User: The target is an SRPBCC family protein from Bacteroidota.

Target sequence: MIAFEGPEVILGISKEDLKSEVQDLANIGKLLPEGAVKDFSSKGDKCSFKVKGGVSIHLEKDSENLHENVLIRMRTIVPTPVKFSLEVVATETENGCKCNVRSDADLNPFTRMMVEPALKSLFEEMSEGMKKRFPI

Starting minibinder: DNSYSNVKVTRQERDGDILILYLQIGDKRFVMRIDKKGRVVELRDEDTGEVIVKASDKEFQEPLREFLRSLGYYANN

Predicted complex (target, then binder):
């Protein structure tokens, strides 16, 4: 089990409004900077996209037993070897919120070698995308 | 950078049309079976016996092909 945390960013949107934004997975796609992923698609509680290196990842919302500051959690559906969860976590600030992306992954050494750099890049790019979309 | 410089092909065999590559990554060992079309039909952890990739894992085939090309296999498949 490997824990990843993206950089913490300060956003000019309230925690409550950010929570509403990320519930629609199409908005998750809009957070991703141009070129961060390919072929982003969403329907209902599921989305899919291709990360750098060409791995196609399919995620679904996992809404059970969320802790207070977890705005959304998603987990991989496929590919089976790429098992990770992804959470957007935020706390209220005076003029918005403080937010980061975090993940727990269960990756064998081969899969880790193939996808870990792409996953780390993805989490960093999501953080940059949130900053650009919700400036102070 | 995520190059595959730490991967070694320690042994190579054939079982009919299936190419079998024995891979070592650090102290971990893997066996990859590849069909004549260049598709990875099985990747197995040699130490635990766990099947990591099957032919049905279509989302992984393109990255696996690029991995094989980086090792000098199936350059134009």
């Amino acid at each position: 089990m490997i824990a990843f945390e993206g950089p913490e960013v300060i956003l000019g949107i309230s925690k409550e409004d950010l929570k509403s934004e990320v519930q629609d997975l199409a908005n998750i796609g809009k957070l991703l900077p141009e070129g961060a992923v390919k072929d982003f698609s969403s329907k209902g509680d599921k989305c899919s996209f291709k990360v750098k290196g060409g791995v196609s990842i399919h995620l679904e919302k996992d809404s059970e037993n969320l802790h207070e500051n977890v705005l959304i959690r998603m987990r991989t559906i496929v590919p089976t070897p790429v098992k990770f969860s992804l959470e957007v976590v935020a706390t209220e600030t005076e003029n918005g919120c403080k937010c980061n992306v975090r993940s727990d992954a269960d990756l064998n050494p081969f899969t880790r070698m193939m996808v870990e750099p792409a996953l780390k890049s993805l989490f960093e790019e999501m953080s940059e995308g949130m900053k650009k979309r919700f400036p102070i | 950078d995520n190059s595959y410089s730490n991967v070694k092909v320690t042994r190579q065999e054939r079982d009919g049309d299936i190419l079998i590559l024995y891979l070592q990554i650090g102290d971990k060992r893997f066996v990859m079976r590849i069909d004549k079309k260049g598709r990875v039909v099985e990747l197995r952890d040699e130490d635990t016996g766990e099947v990591i990739v099957k032919a049905s894992d279509k989302e992984f085939q393109e990255p696996l092909r690029e991995f094989l090309r980086s090792l000098g296999y199936y350059a134009n498949n």

All structures and binding effects here are computed, not measured.

The first mutant changes the binder's Lys28 to Tyr. What happens?

Reply: Lys28, on the third strand, rests against the target's Pro109. The mutant is expected to be a stronger binder and becomes the best design so far. Tyr28 meets the same proline, and its flat ring probably makes a better partner for the proline ring than a flexible, charged chain does.

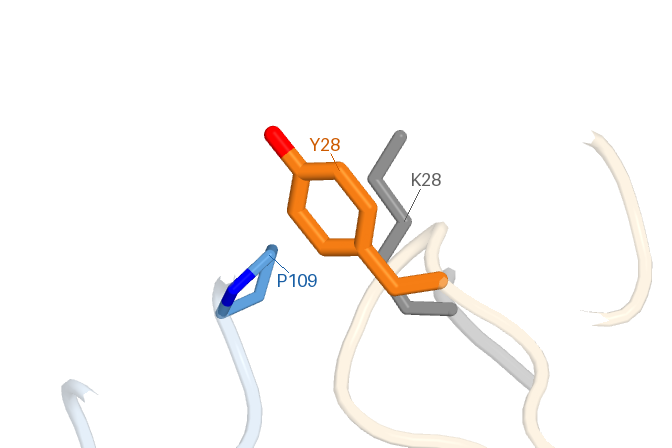
Lys28 to Tyr beside target Pro109, with the old side chain gray, the new one orange and target residues blue. Here and below, any dashes link polar atoms that lie close in one sampled model; the text follows the consensus of the predictions, so the two can differ.

User: On that design, what about Tyr28 to Phe, Val53 to Ile, Glu59 to Leu and Phe67 to Leu?

Reply: Tyr28 touches the target's Pro109, and Val53 grazes its Pro81. In the binder's helix, Glu59 lies against target Ser56, Val78 and Pro79, and Phe67 against Phe110, Met113 and Met114. This mutant is a far poorer predicted binder, with no reliable placement on the target. Losing the glutamate or the large ring at 67 could be responsible, but the changes can't be separated.

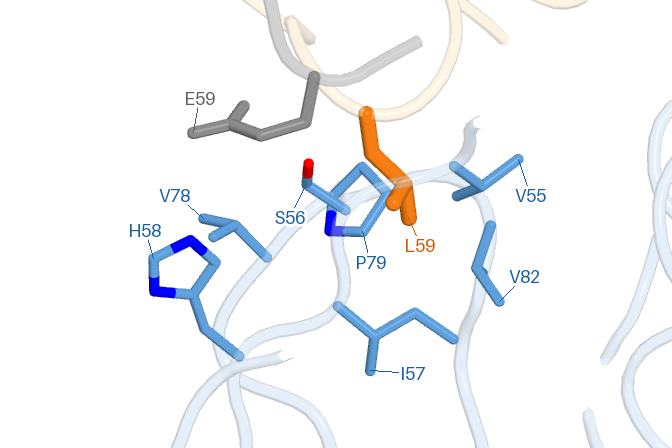
Glu59 to Leu, overlaid on the earlier pose, near target Ser56, His58, Val78 and Pro79.

User: And Tyr4 to Arg, Val53 to Ala, Asp57 to His and Phe60 to Asn?

Reply: Tyr4 leans on the target's Met113 and Met114, and Phe60 on its Val55, Val82, Met114 and Val115. Val53 only brushes target Pro81, as Asp57 does Thr80 and Pro81. The combination is computed to be strongly unfavorable, and no convincing complex emerges. Replacing two aromatic residues with polar ones plausibly leaves the target's greasy surface poorly covered.

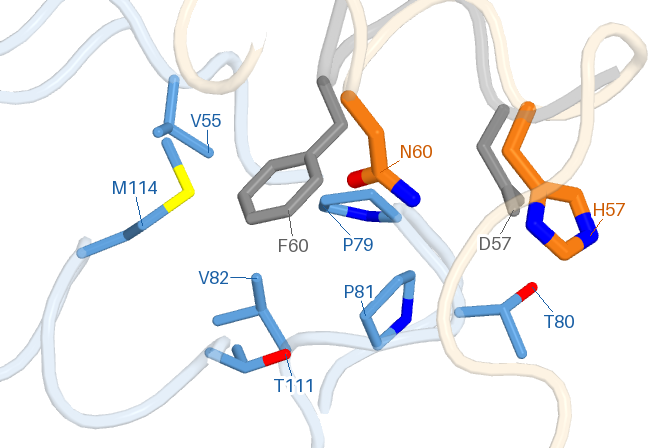
Phe60 to Asn and Asp57 to His, overlaid on the earlier pose, near target Val55, Pro81, Val82 and Met114.

User: What about Ile52 to Met, Phe60 to His, Leu64 to Ile and Phe67 to Ile?

Reply: Ile52, on the fifth strand, touches the target's Asn108. The others line one face of the helix: Phe60 reaches the target's valines and Met114, while Leu64 and Phe67 both contact its Phe110 and Met114. The mutant is expected to be a much weaker binder, and its position is uncertain. Histidine is more polar than phenylalanine, and isoleucine branches close to the backbone, so that face may no longer fit.

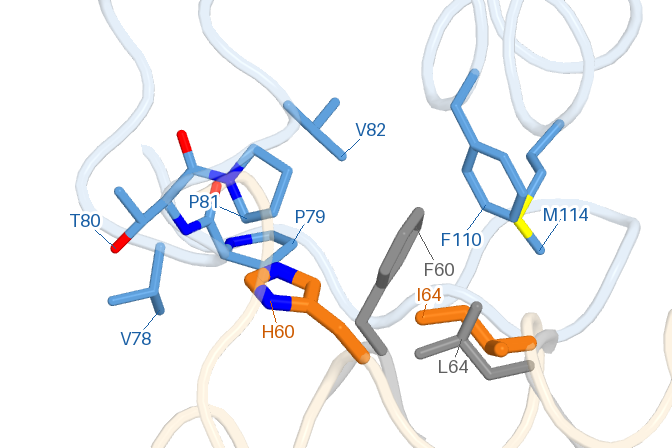
Phe60 to His and Leu64 to Ile, overlaid on the earlier pose, near target Val82, Phe110 and Met114.

User: What does Val53 to Ile do alone?

Reply: Val53 is only just within reach of the target's Pro81. Predicted binding is about the same, so valine stays. Ile53 settles against target Pro81 and Phe110, and the binder's Phe60 picks up Pro79, but the added contact brings no clear gain.

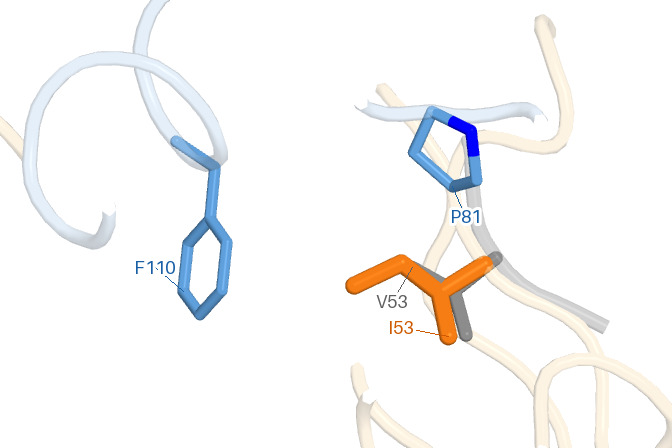
Val53 to Ile beside target Pro81 and Phe110.

User: How about Tyr28 to Leu, Ile52 to Val, Ala55 to Lys and Pro63 to Trp?

Reply: Tyr28 and Ile52 touch the target's Pro109 and Asn108, respectively, and the binder's Ala55 has no lasting contact. Pro63, in the helix, sits against target Gly54 and Val55. This is a poorer predicted binder and is set aside.

Leu28 and Val52 keep the old partners, and Lys55 finds none. Trp63 reaches target Val51, Val55, Met114 and Val115, but the binder's Glu59 leaves target Ser56, and Glu62 loses its salt bridge to target Lys50. The bulky ring may push the helix away, though the other changes could contribute.

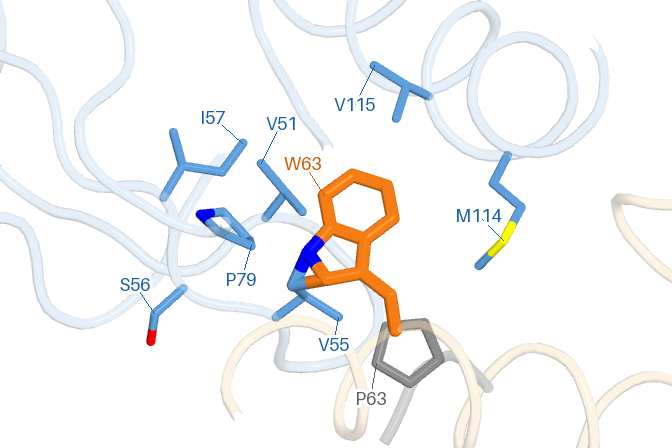
Pro63 to Trp near target Val51, Val55, Met114 and Val115.

User: And Pro63 to Ala by itself?

Reply: Here the proline against the target's Gly54 and Val55 gives way to a smaller residue. The change is computed to be favorable, and this is now the best design so far. Ala63 touches just Gly54. However, the binder's Glu59 gains a backbone-to-backbone hydrogen bond with target Ser56, and Glu62 nestles against target Lys50 and Gly54. Alanine is compact and suits a helix, which probably lets this stretch sit more snugly.

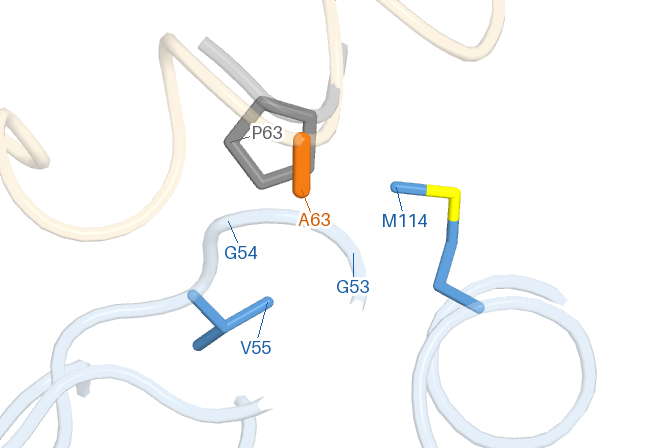
Pro63 to Ala near target Gly53, Gly54, Val55 and Met114.

User: With Ala63 in place, what about Ile25 to Tyr, Leu43 to Ile, Asp57 to Asn and Phe67 to Glu?

Reply: Ile25, Leu43 and Phe67 all press on the target's Phe110. Ile25 and Phe67 also meet its Met113, and Phe67 its Met114, while Asp57 skims its Thr80. The mutant is expected to be a far weaker binder, without a dependable pose. A charge at 67 amid these nonpolar residues is a likely cause, although it isn't tested alone.

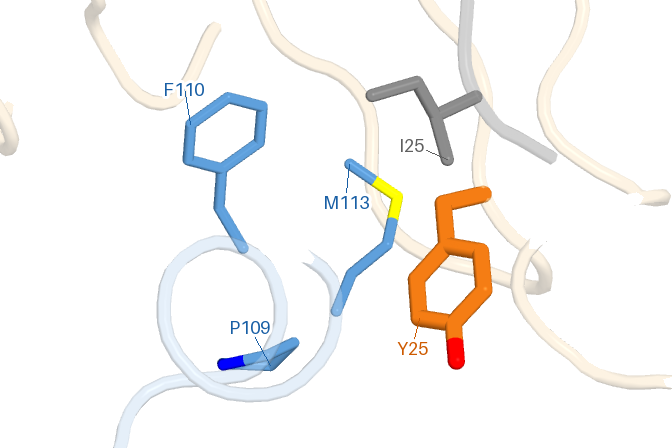
Ile25 to Tyr, overlaid on the earlier pose, near target Pro109, Phe110 and Met113.

User: Does Lys54 to Arg matter?

Reply: The binder's Lys54, on the fifth strand, has no consistent contact with the target. The change is computed to be neutral and isn't kept. Arginine preserves the charge and likewise finds no partner.

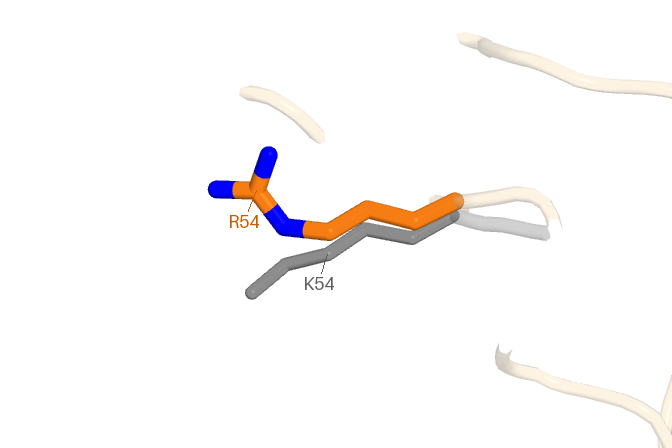
Lys54 to Arg, with no target residue close enough to show.

User: What about Gly38 to Leu?

Reply: Gly38 lies in a binder loop, clear of the target. Predicted binding is essentially unchanged, so glycine remains. Leucine doesn't engage the target either, so the extra nonpolar surface has nothing there to cover.

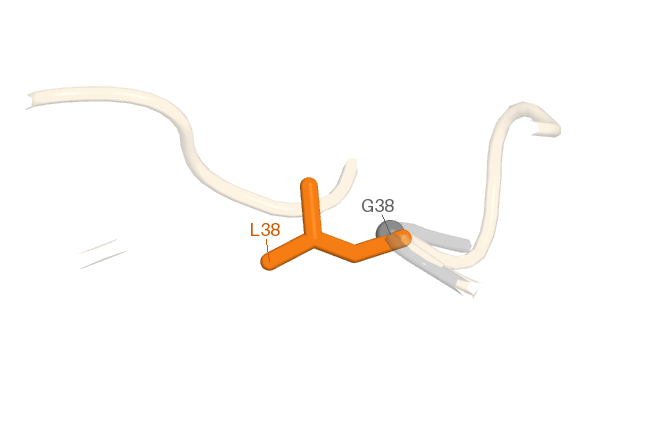
Gly38 to Leu, with no target residue near enough to draw.

User: Now take Ser3 to Arg, Ile25 to Leu, Lys54 to Arg and Phe60 to Met.

Reply: Ser3 and Lys54 make no regular target contact. Ile25, on the second strand, touches the target's Phe110 and Met113, and Phe60 its Val55, Val82 and Met114. The mutant is a better predicted binder, and all four changes carry forward in the best design so far.

Arg3 hydrogen-bonds to the backbone of target Met114, and Arg54 remains unengaged. Leu25 meets target Pro109 and Met113, Met60 meets Val55 and Pro79, and the binder's Asp57 now rests on target Pro81. Leucine and flexible methionine may fit better while staying nonpolar, but no single change can take the credit.

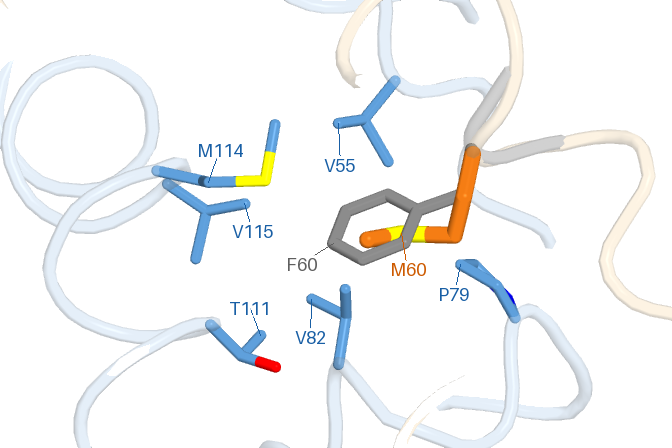
Phe60 to Met near target Val55, Pro79, Val82 and Met114.

User: From there, what does Leu25 to Phe do?

Reply: Leu25 lies against the target's Pro109 and Met113. The mutant is expected to bind about as well, and leucine is retained. Phe25 keeps only Met113, and the binder's Phe67 loses touch with that methionine. The ring seems to be tolerated without improving the fit.

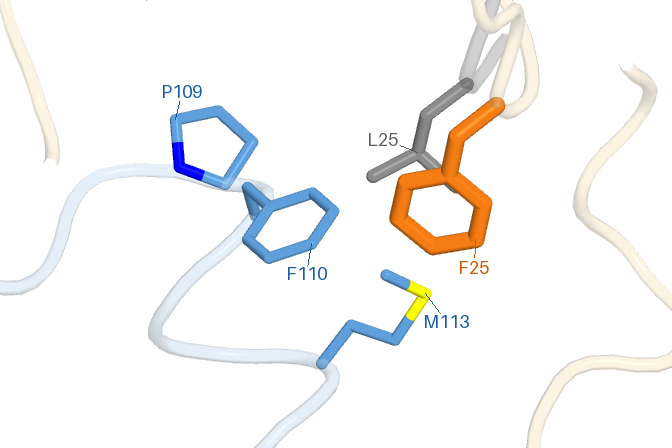
Leu25 to Phe near target Pro109, Phe110 and Met113.

User: And Asp57 to Asn?

Reply: Asp57, in the loop before the helix, touches the target's Pro81. This is computed to make little difference, so aspartate stays. Asn57 keeps the contact, while the binder's Met60 shifts from target Val55 to Pro81. The negative charge appears dispensable.

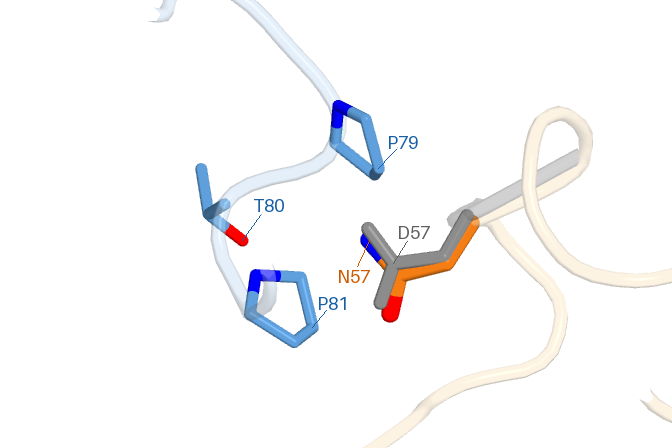
Asp57 to Asn beside target Pro79, Thr80 and Pro81.

User: What about Arg3 to Glu, Leu25 to Phe, Glu59 to Arg and Ala63 to Tyr?

Reply: Arg3 bonds to the backbone of the target's Met114, and Ala63 now touches that residue too. Leu25 contacts target Pro109 and Met113. Glu59 bonds to target Ser56 and lies along Val78 and Pro79. The set is computed to be highly unfavorable, leaving no trustworthy pose. Since Phe25 is tolerated alone, suspicion falls on the two charge reversals and the large ring at 63.

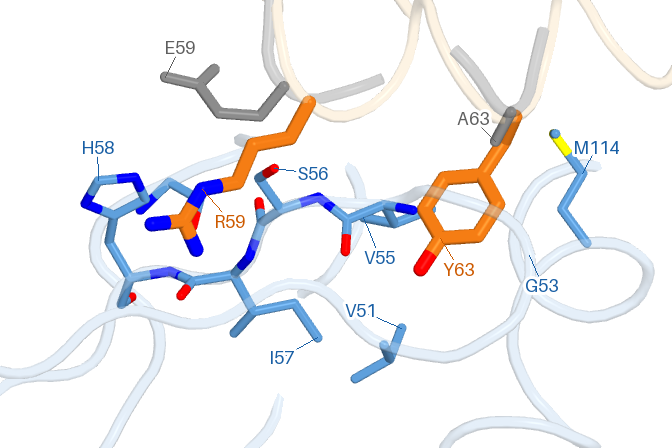
Glu59 to Arg and Ala63 to Tyr, overlaid on the earlier pose, near target Val55, Ser56, Val78 and Met114.

User: How does Ala63 to Val fare?

Reply: Ala63 rests its methyl group on the target's Met114. The valine mutant is a poorer predicted binder, so alanine stays. Val63 touches target Gly53, Val55 and Met114, while the binder's Met60 trades target Val55 for Pro81. Branched valine suits a helix less well and may crowd this spot, consistent with alanine also outdoing proline.

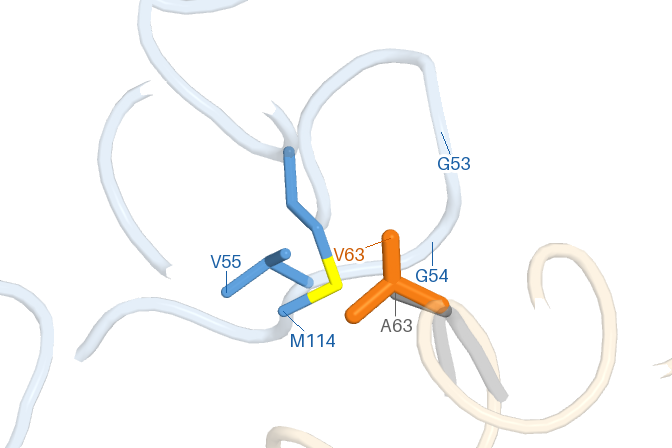
Ala63 to Val near target Gly53, Gly54, Val55 and Met114.

User: What happens with Arg3 to His?

Reply: Arg3, near the binder's N-terminus, donates a hydrogen bond to the backbone of target Met114. Predicted binding hardly moves, and the change isn't adopted. His3 has no stable contact, though the binder's Ala63 gains target Val55. The hydrogen bond may be worth little.

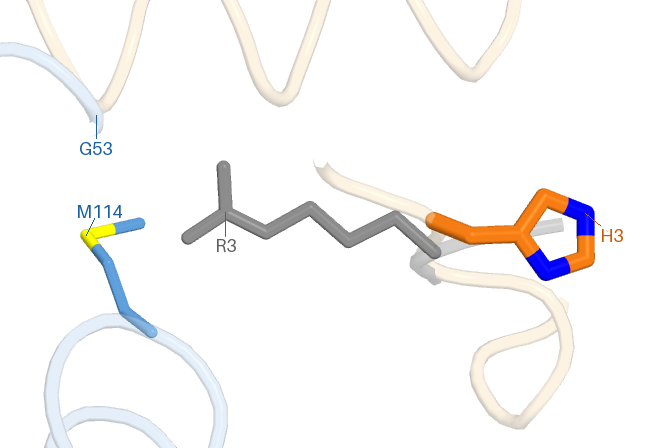
Arg3 to His near target Gly53 and Met114.

User: And Arg3 to Ser?

Reply: This replaces the arginine bonded to target Met114 with the starting residue. It is computed to be neutral, so arginine remains. Ser3 makes no persistent contact. Since Lys54 to Arg is also neutral alone, the earlier joint gain probably comes from Leu25, Met60 or both.

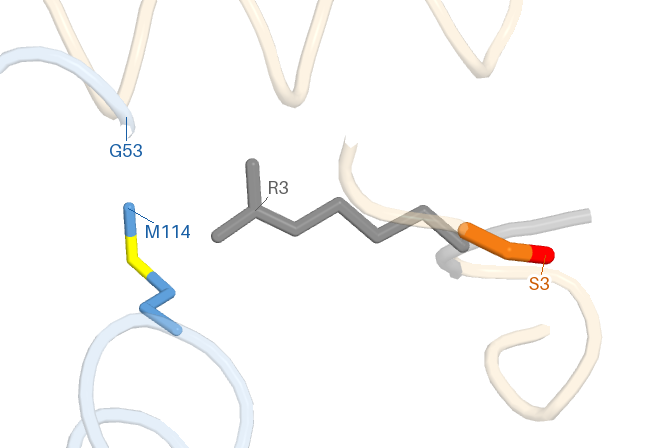
Arg3 to Ser near target Gly53 and Met114.

User: What about Ile52 to Arg?

Reply: Ile52 sits against the target's Asn108. The mutant is expected to be a much weaker binder, and the prediction can't place it with confidence. A long, charged side chain probably fits badly where compact, nonpolar isoleucine sat, or it may disturb the binder's own packing.

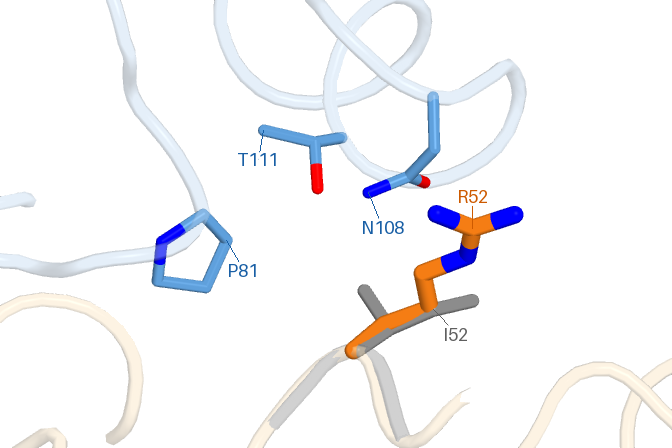
Ile52 to Arg, overlaid on the earlier pose, near target Pro81, Asn108 and Thr111.

User: And Glu59 to Phe?

Reply: Glu59 lies along the target's Ser56, Val78 and Pro79, with a backbone hydrogen bond to Ser56. The mutant is a far poorer predicted binder. Phe59 keeps that bond and still touches Ser56, but exchanges Val78 and Pro79 for target His58 and Thr80. The binder's Met60 moves from target Pro79 to Pro81 and Met114, and Glu62 no longer packs against target Lys50. Glutamate's shape or charge may help seat the helix, which would fit the losses in the mutants carrying leucine or arginine here.

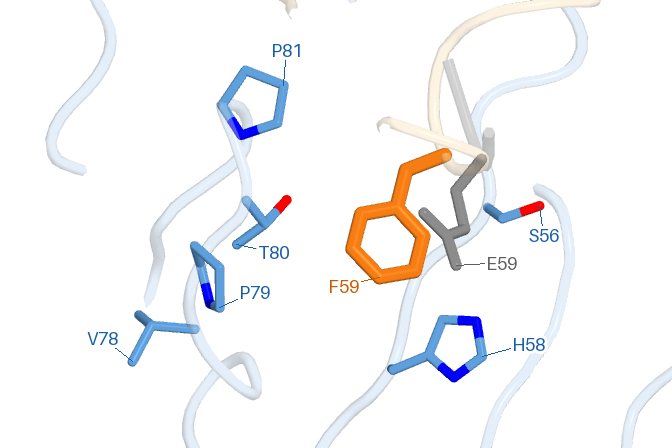
Glu59 to Phe near target Ser56, His58, Val78, Pro79 and Thr80.

User: Which design is best overall?

Reply: It combines Ser3 to Arg, Ile25 to Leu, Lys28 to Tyr, Lys54 to Arg, Phe60 to Met and Pro63 to Ala. It is expected to be a far stronger binder than the starting design, and its interface is confidently predicted.

Final sequence: DNRYSNVKVTRQERDGDILILYLQLGDYRFVMRIDKKGRVVELRDEDTGEVIVRASDKEMQEALREFLRSLGYYANN

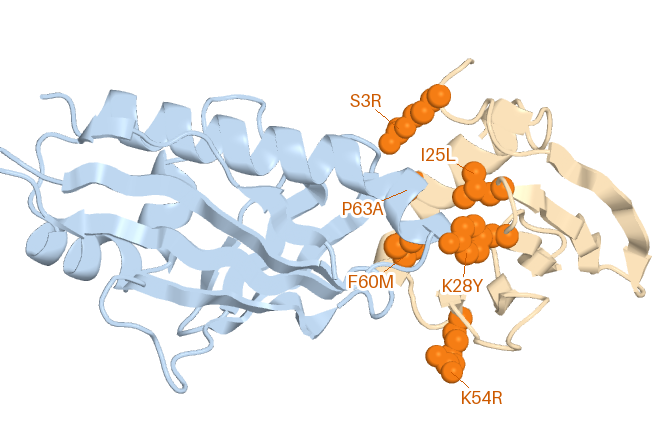
The final complex, with the target pale blue, the binder pale orange and side chains that differ from the start as orange spheres.

User: What does this target want from a binder?

Reply: The predictions favor nonpolar cover for the target's Pro109, Phe110, Met113 and Met114. The binder's Phe30, Met32, Leu43, Leu64 and Phe67 surround Phe110, while Tyr4, Val7 and Leu25 meet Met113, though most of these aren't tested individually. Tyrosine at binder position 28 is preferred over lysine against target Pro109, and position 25 accepts leucine or phenylalanine.

Along the binder's helix, they favor Glu59 beside target Ser56, a nonpolar residue such as methionine at 60, and small alanine at 63, with Glu62 forming a salt bridge to target Lys50. Isoleucine suits position 52, next to target Asn108. The changes tried alone at binder positions 3, 38, 53, 54 and 57 matter little.

The predictions argue against arginine at 52, phenylalanine at 59 and larger residues at 63. Less certainly, since the evidence comes from combined changes, they also disfavor polar or charged residues at 60 and 67.